# Side-chain changes in a minibinder against a DUF2249 domain-containing protein

The target was a bacterial DUF2249 domain-containing protein.

Target sequence: MSQDGAKVLDVRQVPPFQRHPLIFQTFESLGAGEAMVLVNDHDPKPLYYQFAAERAGRFEWEYLEQGPEVWRVQIRRK

Starting binder sequence: SMAEEMLKILKDAFGDEEIARQAVKYLEKDPRRLHTVLVVAKNIADDKDDVAEFVSDQMYYLGNFELGDKVAAKIGQ

This is the structural model for those sequences.
Amino acid sequence: MSQDGAKVLDVRQVPPFQRHPLIFQTFESLGAGEAMVLVNDHDPKPLYYQFAAERAGRFEWEYLEQGPEVWRVQIRRK
Amino acid sequence: SMAEEMLKILKDAFGDEEIARQAVKYLEKDPRRLHTVLVVAKNIADDKDDVAEFVSDQMYYLGNFELGDKVAAKIGQ
Repeated sequence: MSQDGAKVLDVRQVPPFQRHPLIFQTFESLGAGEAMVLVNDHDPKPLYYQFAAERAGRFEWEYLEQGPEVWRVQIRRK
Repeated sequence: SMAEEMLKILKDAFGDEEIARQAVKYLEKDPRRLHTVLVVAKNIADDKDDVAEFVSDQMYYLGNFELGDKVAAKIGQ
């Protein structure tokens, strides 16, 4: 139930210059309480800090898988 | 200054003072963005590849693809 309807965004095959816009566009498309799952080939640690700097109190961040080859992060809009 | 702090981090991460100065000069055009980028860079400074990847991403978002590519080339060096 908690992951039902979560929008999955896999950026591993997305060109680097398109990843950041696509991630934020997907996040902005979420309604309150909705979540996306980001699938990446490495720890998206810089992305976390950017969310924290720009969207404090308006998101939740939960690692669902922590590598070594596949990283999955649930990002929920509050 | 924020620009001086950023330059120290980027010089270390890129191993290339000229590229680091170019990136800082471009970011300085918008002090609010420079502030955000500095905050992130400080938190990830222990991983030089993370810093280079993040800053290249910022150059791409700001439309400087040439500088973005130059910074991305530092990843893994």

All structures and outcomes were computed rather than measured, with the effect of each change inferred from the predicted interface.

## 1. Phe54 to Ile and Asp57 to Glu

With binder Phe54 changed to Ile and Asp57 to Glu, the predicted grip on the target loosened relative to the starting design. In the binder's fourth helix, Phe54 had rested against target Pro46, and Asp57 had grazed target Pro16. The variant could not be placed reliably, and neither change could be blamed alone. The starting design remained the current lead.

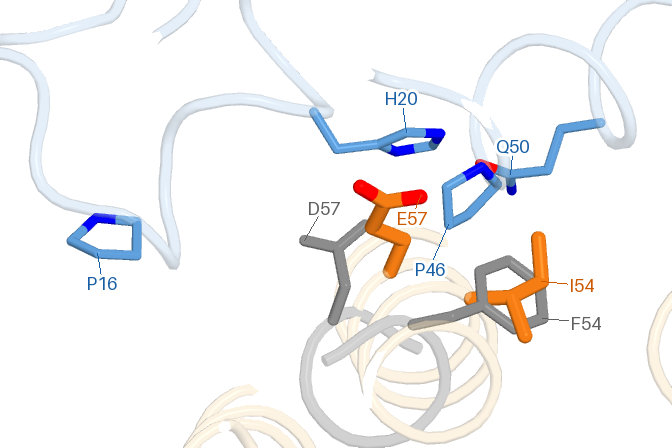
Binder Phe54 to Ile and Asp57 to Glu, with old side chains in gray, new ones in orange, and target Pro16, His20, Pro46 and Gln50 in blue. Only one of the repeated predictions is pictured each time, with dashes for its possible hydrogen bonds; the discussion ignores those that don't recur across predictions.

## 2. Asp50 to Glu and Tyr61 to Arg

Changing binder Asp50 to Glu and Tyr61 to Arg reduced predicted binding. These fourth-helix residues had lain against target Pro46 and His20, respectively. The pair lengthened an acid and replaced an aromatic ring with a flexible cation, but no dependable complex emerged to show which mattered. Neither change was kept.

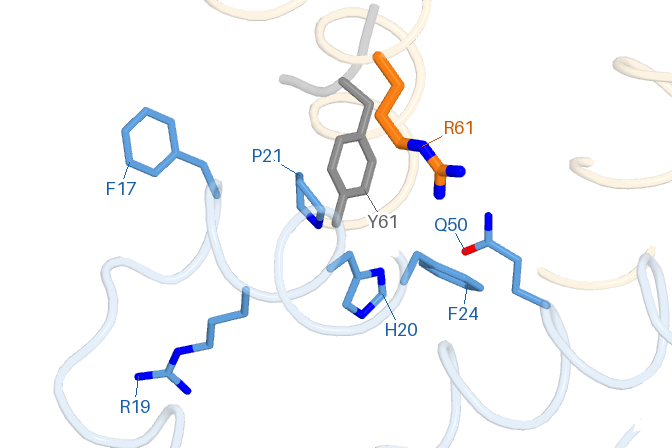
Binder Tyr61 to Arg, with target Phe17, Arg19, His20, Pro21, Phe24 and Gln50.

## 3. Val40 to Tyr

Binder Val40 to Tyr was predicted to lower affinity and was dropped. From the third helix, the valine had nestled against target Pro46, Tyr49 and Gln50. The variant's position on the target was uncertain, but a large phenol ring plausibly did not fit a space suited to a compact hydrophobic group.

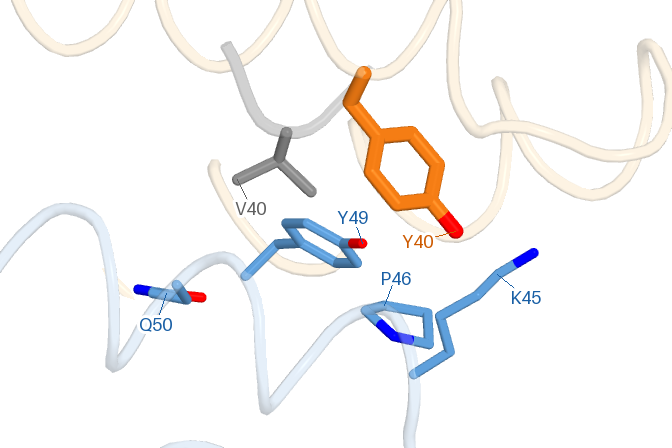
Binder Val40 to Tyr, with target Lys45, Pro46, Tyr49 and Gln50.

## 4. Thr36 to Arg and Tyr60 to Ile

For binder Thr36 to Arg with Tyr60 to Ile, the computed verdict was worse, and the current lead stood. Thr36, in the third helix, had met target Glu54, while Tyr60, in the fourth, had leaned on target Phe17. Arginine can pair with glutamate and isoleucine can cover an aromatic ring, but there was no trustworthy binding arrangement to support either possibility.

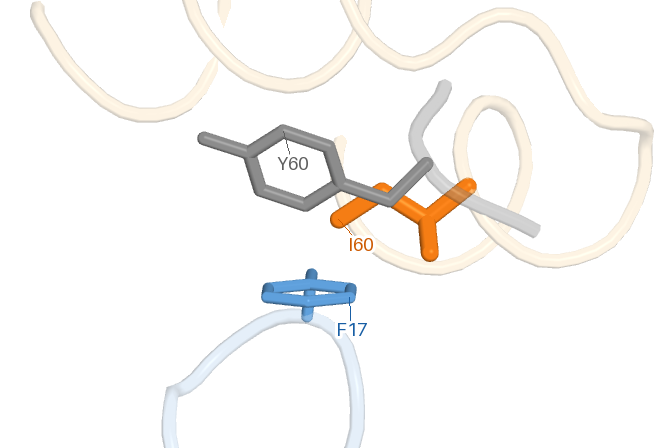
Binder Tyr60 to Ile, with target Phe17.

## 5. Asp50 to Ala and Glu53 to Asp

The binder carrying Asp50 to Ala and Glu53 to Asp underperformed the current lead in predicted binding and was set aside. Asp50 had touched target Pro46, and Glu53, a helical turn along, had contacted and hydrogen-bonded to target His42. Both replacements were shorter and may have lacked the reach, though the modelled complex was too uncertain to confirm this.

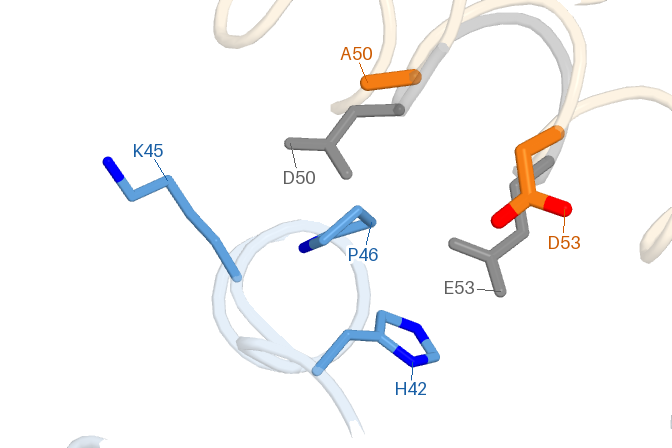
Binder Asp50 to Ala and Glu53 to Asp, with target His42, Lys45 and Pro46.

## 6. Asp57 to Arg

With binder Asp57 changed to Arg, modelled binding fell short of the current lead, which was retained. The aspartate had only brushed target Pro16, yet the variant had no well-defined placement. Losing so light a contact seemed an insufficient explanation; the added bulk or reversed charge may have been the difficulty.

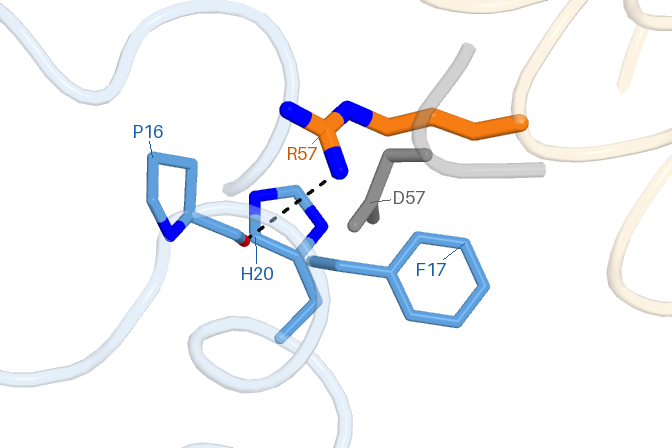
Binder Asp57 to Arg, with target Pro16, Phe17 and His20.

## 7. Ile44 to Val

With binder Ile44 changed to Val, the predicted grip tightened greatly, and this variant became the current lead. The third-helix valine met the same target residues as the isoleucine had: Lys45, Pro46 and Tyr49. Elsewhere, binder Phe54 gained contact with target Gln50. Valine kept the branched, hydrophobic character with one carbon fewer, which may have let the helices settle more comfortably against the target.

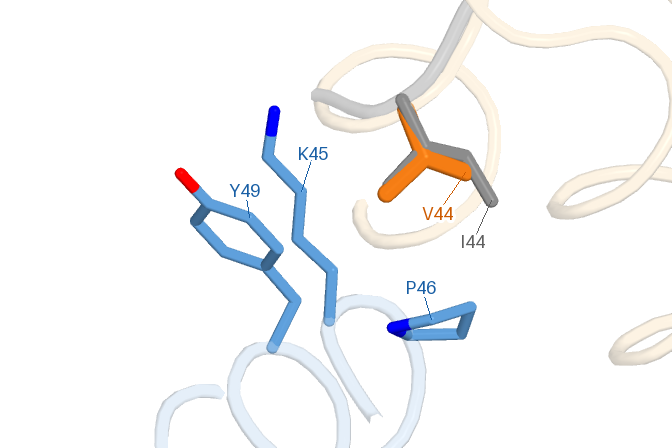
Binder Ile44 to Val, with target Lys45, Pro46 and Tyr49.

## 8. Phe54 to Asp

The effect of binder Phe54 to Asp was to reduce predicted binding, so it was not kept. The ring had lain against target Pro46 and Gln50, whereas the aspartate scarcely reached Pro46. Binder Val44 also lost that proline, although binder Glu53 picked it up. A short, charged group was probably a poor substitute for a broad nonpolar surface.

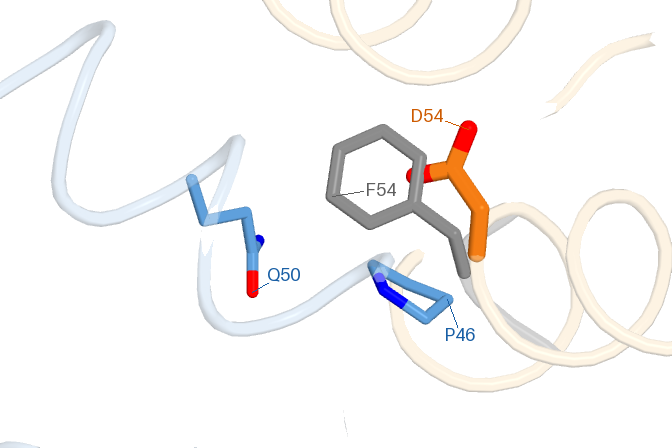
Binder Phe54 to Asp, with target Pro46 and Gln50.

## 9. Val40 to Ile

In the modelled complex, binder Val40 to Ile was a strongly affinity-reducing change and was discarded. Isoleucine retained target Tyr49 and Gln50 but lost Pro46, and binder Thr36 parted from target Glu54. Together with the tyrosine in step 3, this suggested a tight space where even one extra carbon could disturb the seating of the third helix.

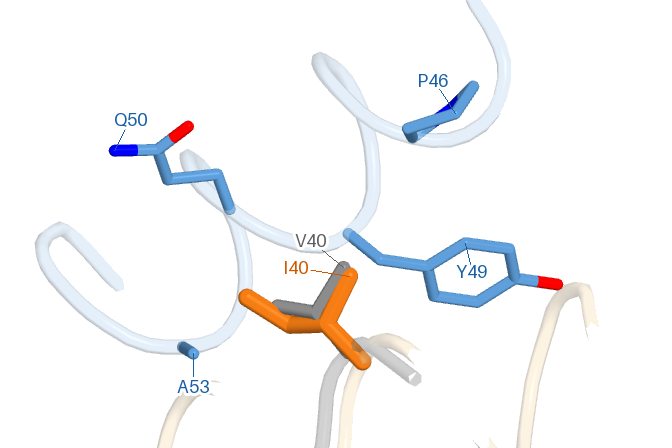
Binder Val40 to Ile, with target Pro46, Tyr49, Gln50 and Ala53.

## 10. Asp50 to Glu and Glu53 to Lys

For binder Asp50 to Glu with Glu53 to Lys, the prediction was far worse than for the current lead, which stayed. The original acids had engaged target Pro46 and His42, respectively, and their replacements could not be located reliably at the interface. Glu50 had also appeared in step 2, but it was not isolated in either case.

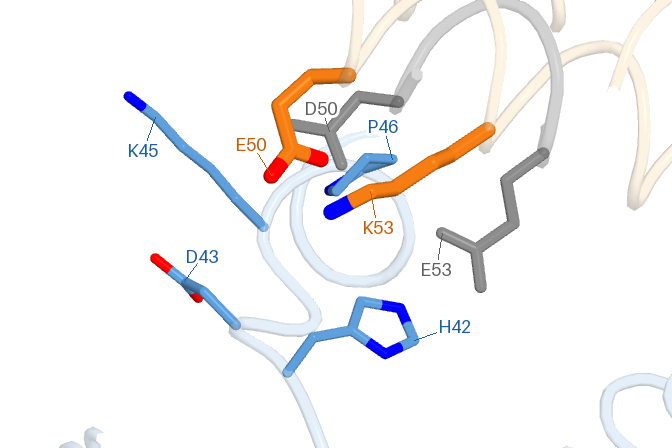
Binder Asp50 to Glu and Glu53 to Lys, with target His42, Asp43, Lys45 and Pro46.

## 11. Tyr60 to Lys and Tyr61 to Leu

The binder carrying Tyr60 to Lys and Tyr61 to Leu outperformed the current lead in predicted binding, and both changes were carried forward with Val44. Lys60 preserved the contact with target Phe17. Tyr61 had no consistent partner by this stage, whereas Leu61 reached target Phe17 and Pro21, nonpolar rings well suited to leucine.

The wider interface shifted too. Binder Thr36 gained contact with target Gln50 and a hydrogen bond to target Glu54, and binder Val39 met target Ala53. Meanwhile, binder Glu53 let go of target His42, and binder Phe54 left target Pro46. The benefit could be assigned only to the two changes together.

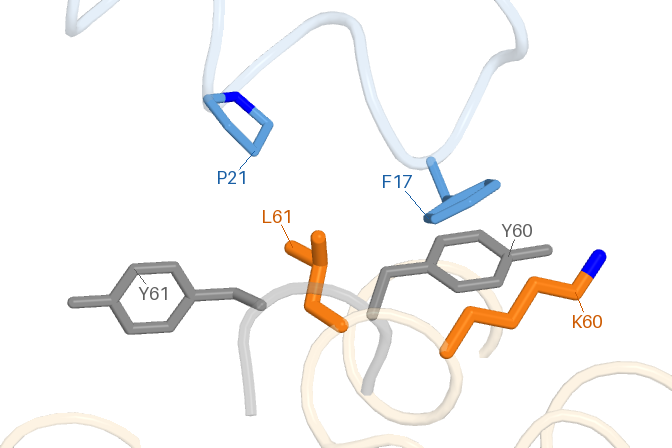
Binder Tyr60 to Lys and Tyr61 to Leu, with target Phe17 and Pro21.

## 12. Phe65 to Leu

With binder Phe65 changed to Leu, computed binding trailed the current lead, so phenylalanine stayed. From the fifth helix, its ring had reached target Phe17, while leucine made no lasting target contact. Hydrophobicity alone was apparently insufficient without the ring's reach or flat shape.

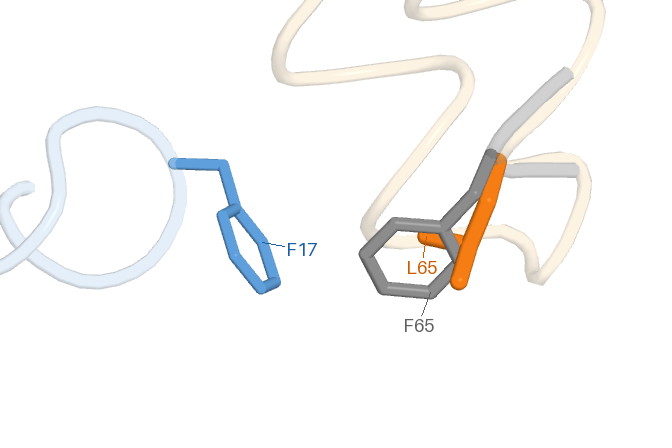
Binder Phe65 to Leu, with target Phe17.

## 13. Asn43 to Asp and Phe54 to Leu

With binder Asn43 changed to Asp and Phe54 to Leu, the predicted grip loosened sharply, and both were dropped. Asn43, in the third helix, had rested on target Tyr49, and Phe54 in the current lead lay against target His20 and Gln50. No credible placement was found for the variant. The added charge, the missing ring or both could have been responsible.

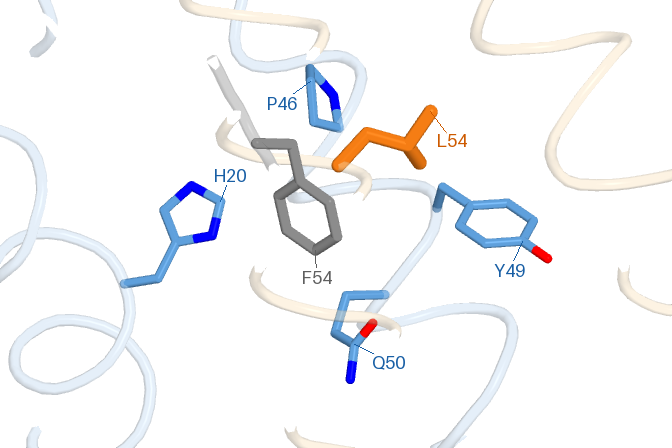
Binder Phe54 to Leu, with target His20, Pro46, Tyr49 and Gln50.

## 14. Asp57 to Ala

Binder Asp57 to Ala left predicted binding essentially as it was, and the current lead stood. Alanine touched target Phe17 as aspartate had, and binder Phe54 regained target Pro46. The negative charge therefore appeared dispensable when the replacement was small.

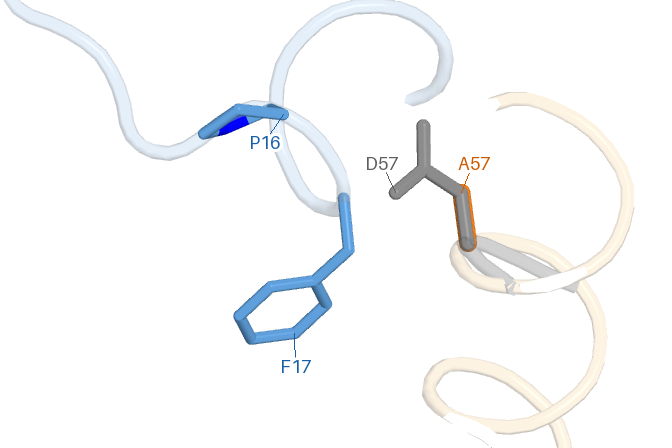
Binder Asp57 to Ala, with target Pro16 and Phe17.

## 15. Asn43 to Gly and Glu53 to Gln

Together, binder Asn43 to Gly and Glu53 to Gln were predicted to enhance affinity, and the variant became the current lead. Where asparagine had pressed on target Tyr49, glycine only skimmed that residue and target Lys45. Gln53, like the glutamate before it, hardly reached target Pro16.

The new contacts arose at binder Asp57, which met target Pro16 and hydrogen-bonded to the backbone of target Phe17. Removing a side chain and a charge may have allowed a small adjustment in fit, but contacts at the changed positions did not explain the gain.

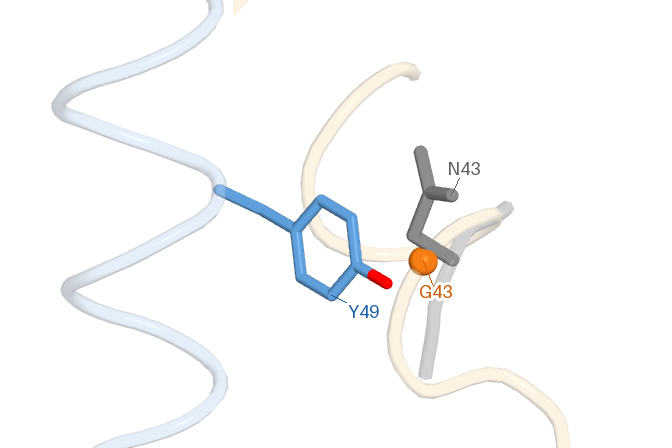
Binder Asn43 to Gly, with target Tyr49.

## 16. Asp46 to Gln and Phe54 to Arg

For binder Asp46 to Gln with Phe54 to Arg, the computed result was much worse, and neither was adopted. Asp46, in a binder loop, had only grazed target Lys45, while Phe54 had sat against target His20 and Gln50. The variant's binding geometry was unresolved. The loss was consistent with step 8, where a charged residue also replaced the ring, though the loop change could have contributed.

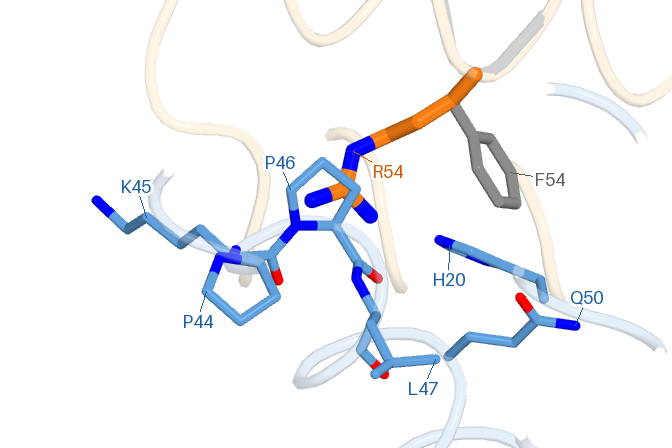
Binder Phe54 to Arg, laid onto the earlier design's pose, with target His20, Pro44, Lys45, Pro46, Leu47 and Gln50.

## 17. Asp57 to Ser

With binder Asp57 changed to Ser, predicted binding roughly paralleled the current lead, which was kept. Serine stayed against target Phe17 but lost the hydrogen bond to its backbone and the contact with target Pro16. Those interactions seemed to add little on balance, a reason for caution in using them to explain step 15.

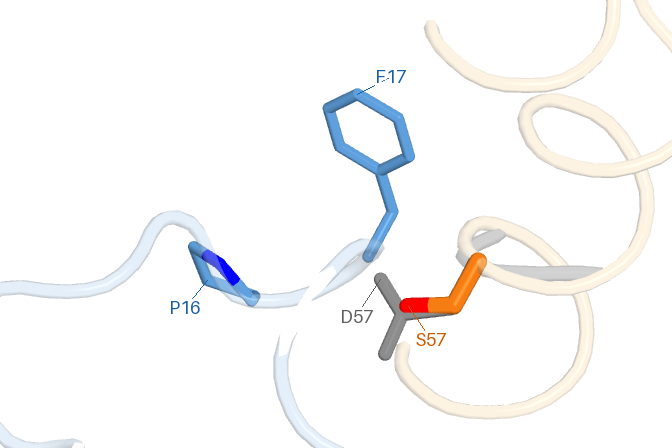
Binder Asp57 to Ser, with target Pro16 and Phe17.

## 18. Met6 to Leu and Asp47 to Ser

With binder Met6 changed to Leu and Asp47 to Ser, the predicted grip neither tightened nor loosened appreciably, and the changes were not carried forward. Position 6 lay in the first helix and position 47 in a loop. Neither held a persistent target contact before or after, which fitted the neutral result.

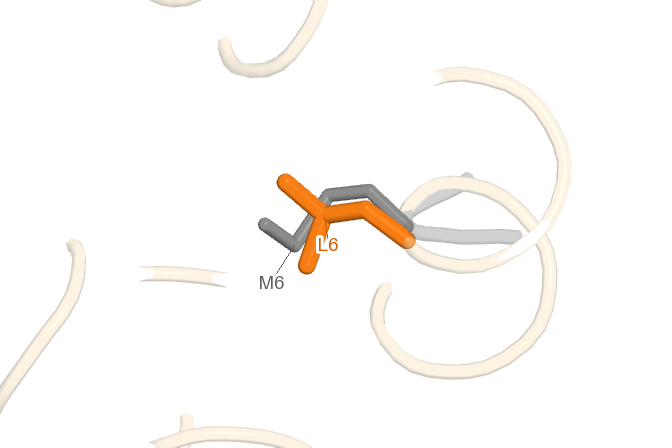
Binder Met6 to Leu, with no target residue close enough to be drawn.

## The best design and what the predictions favored

The lead from step 15 ranked best overall, with a confidently modelled interface and far better predicted binding than the start. It carried Asn43 to Gly, Ile44 to Val, Glu53 to Gln, Tyr60 to Lys and Tyr61 to Leu.

Final binder sequence: SMAEEMLKILKDAFGDEEIARQAVKYLEKDPRRLHTVLVVAKGVADDKDDVAQFVSDQMKLLGNFELGDKVAAKIGQ

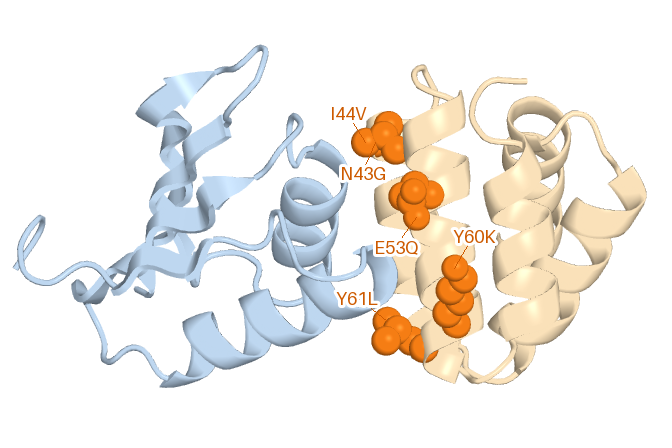
The whole final complex, with the target in pale blue, the binder in pale orange and side chains that differ from the start as orange spheres.

Against the target surface from Lys45 to Glu54, the predictions favored compact side chains on the binder's third helix. Valine was strongly preferred to isoleucine at binder positions 40 and 44, both facing target Pro46 and Tyr49. Binder Val39 covered target Ala53, and binder Thr36 hydrogen-bonded to target Glu54. From the fourth helix, Asp50 also met target Pro46. The individual need for these last three binder residues was not tested.

Around target Phe17, His20 and Pro21, the predictions favored nonpolar surface with enough reach: binder Phe54 spanning target His20 and Gln50, and binder Lys60, Leu61 and Phe65 gathered around target Phe17. Binder Lys60 and Leu61 were supported only as a pair, as were Gly43 and Gln53. At binder position 57, small size appeared to matter more than hydrogen bonding, with Asp, Ala and Ser faring alike.

The predictions argued against enlarging binder Val40, giving up the aromatic rings at positions 54 and 65, and, at least in the starting design, placing a long cation at position 57.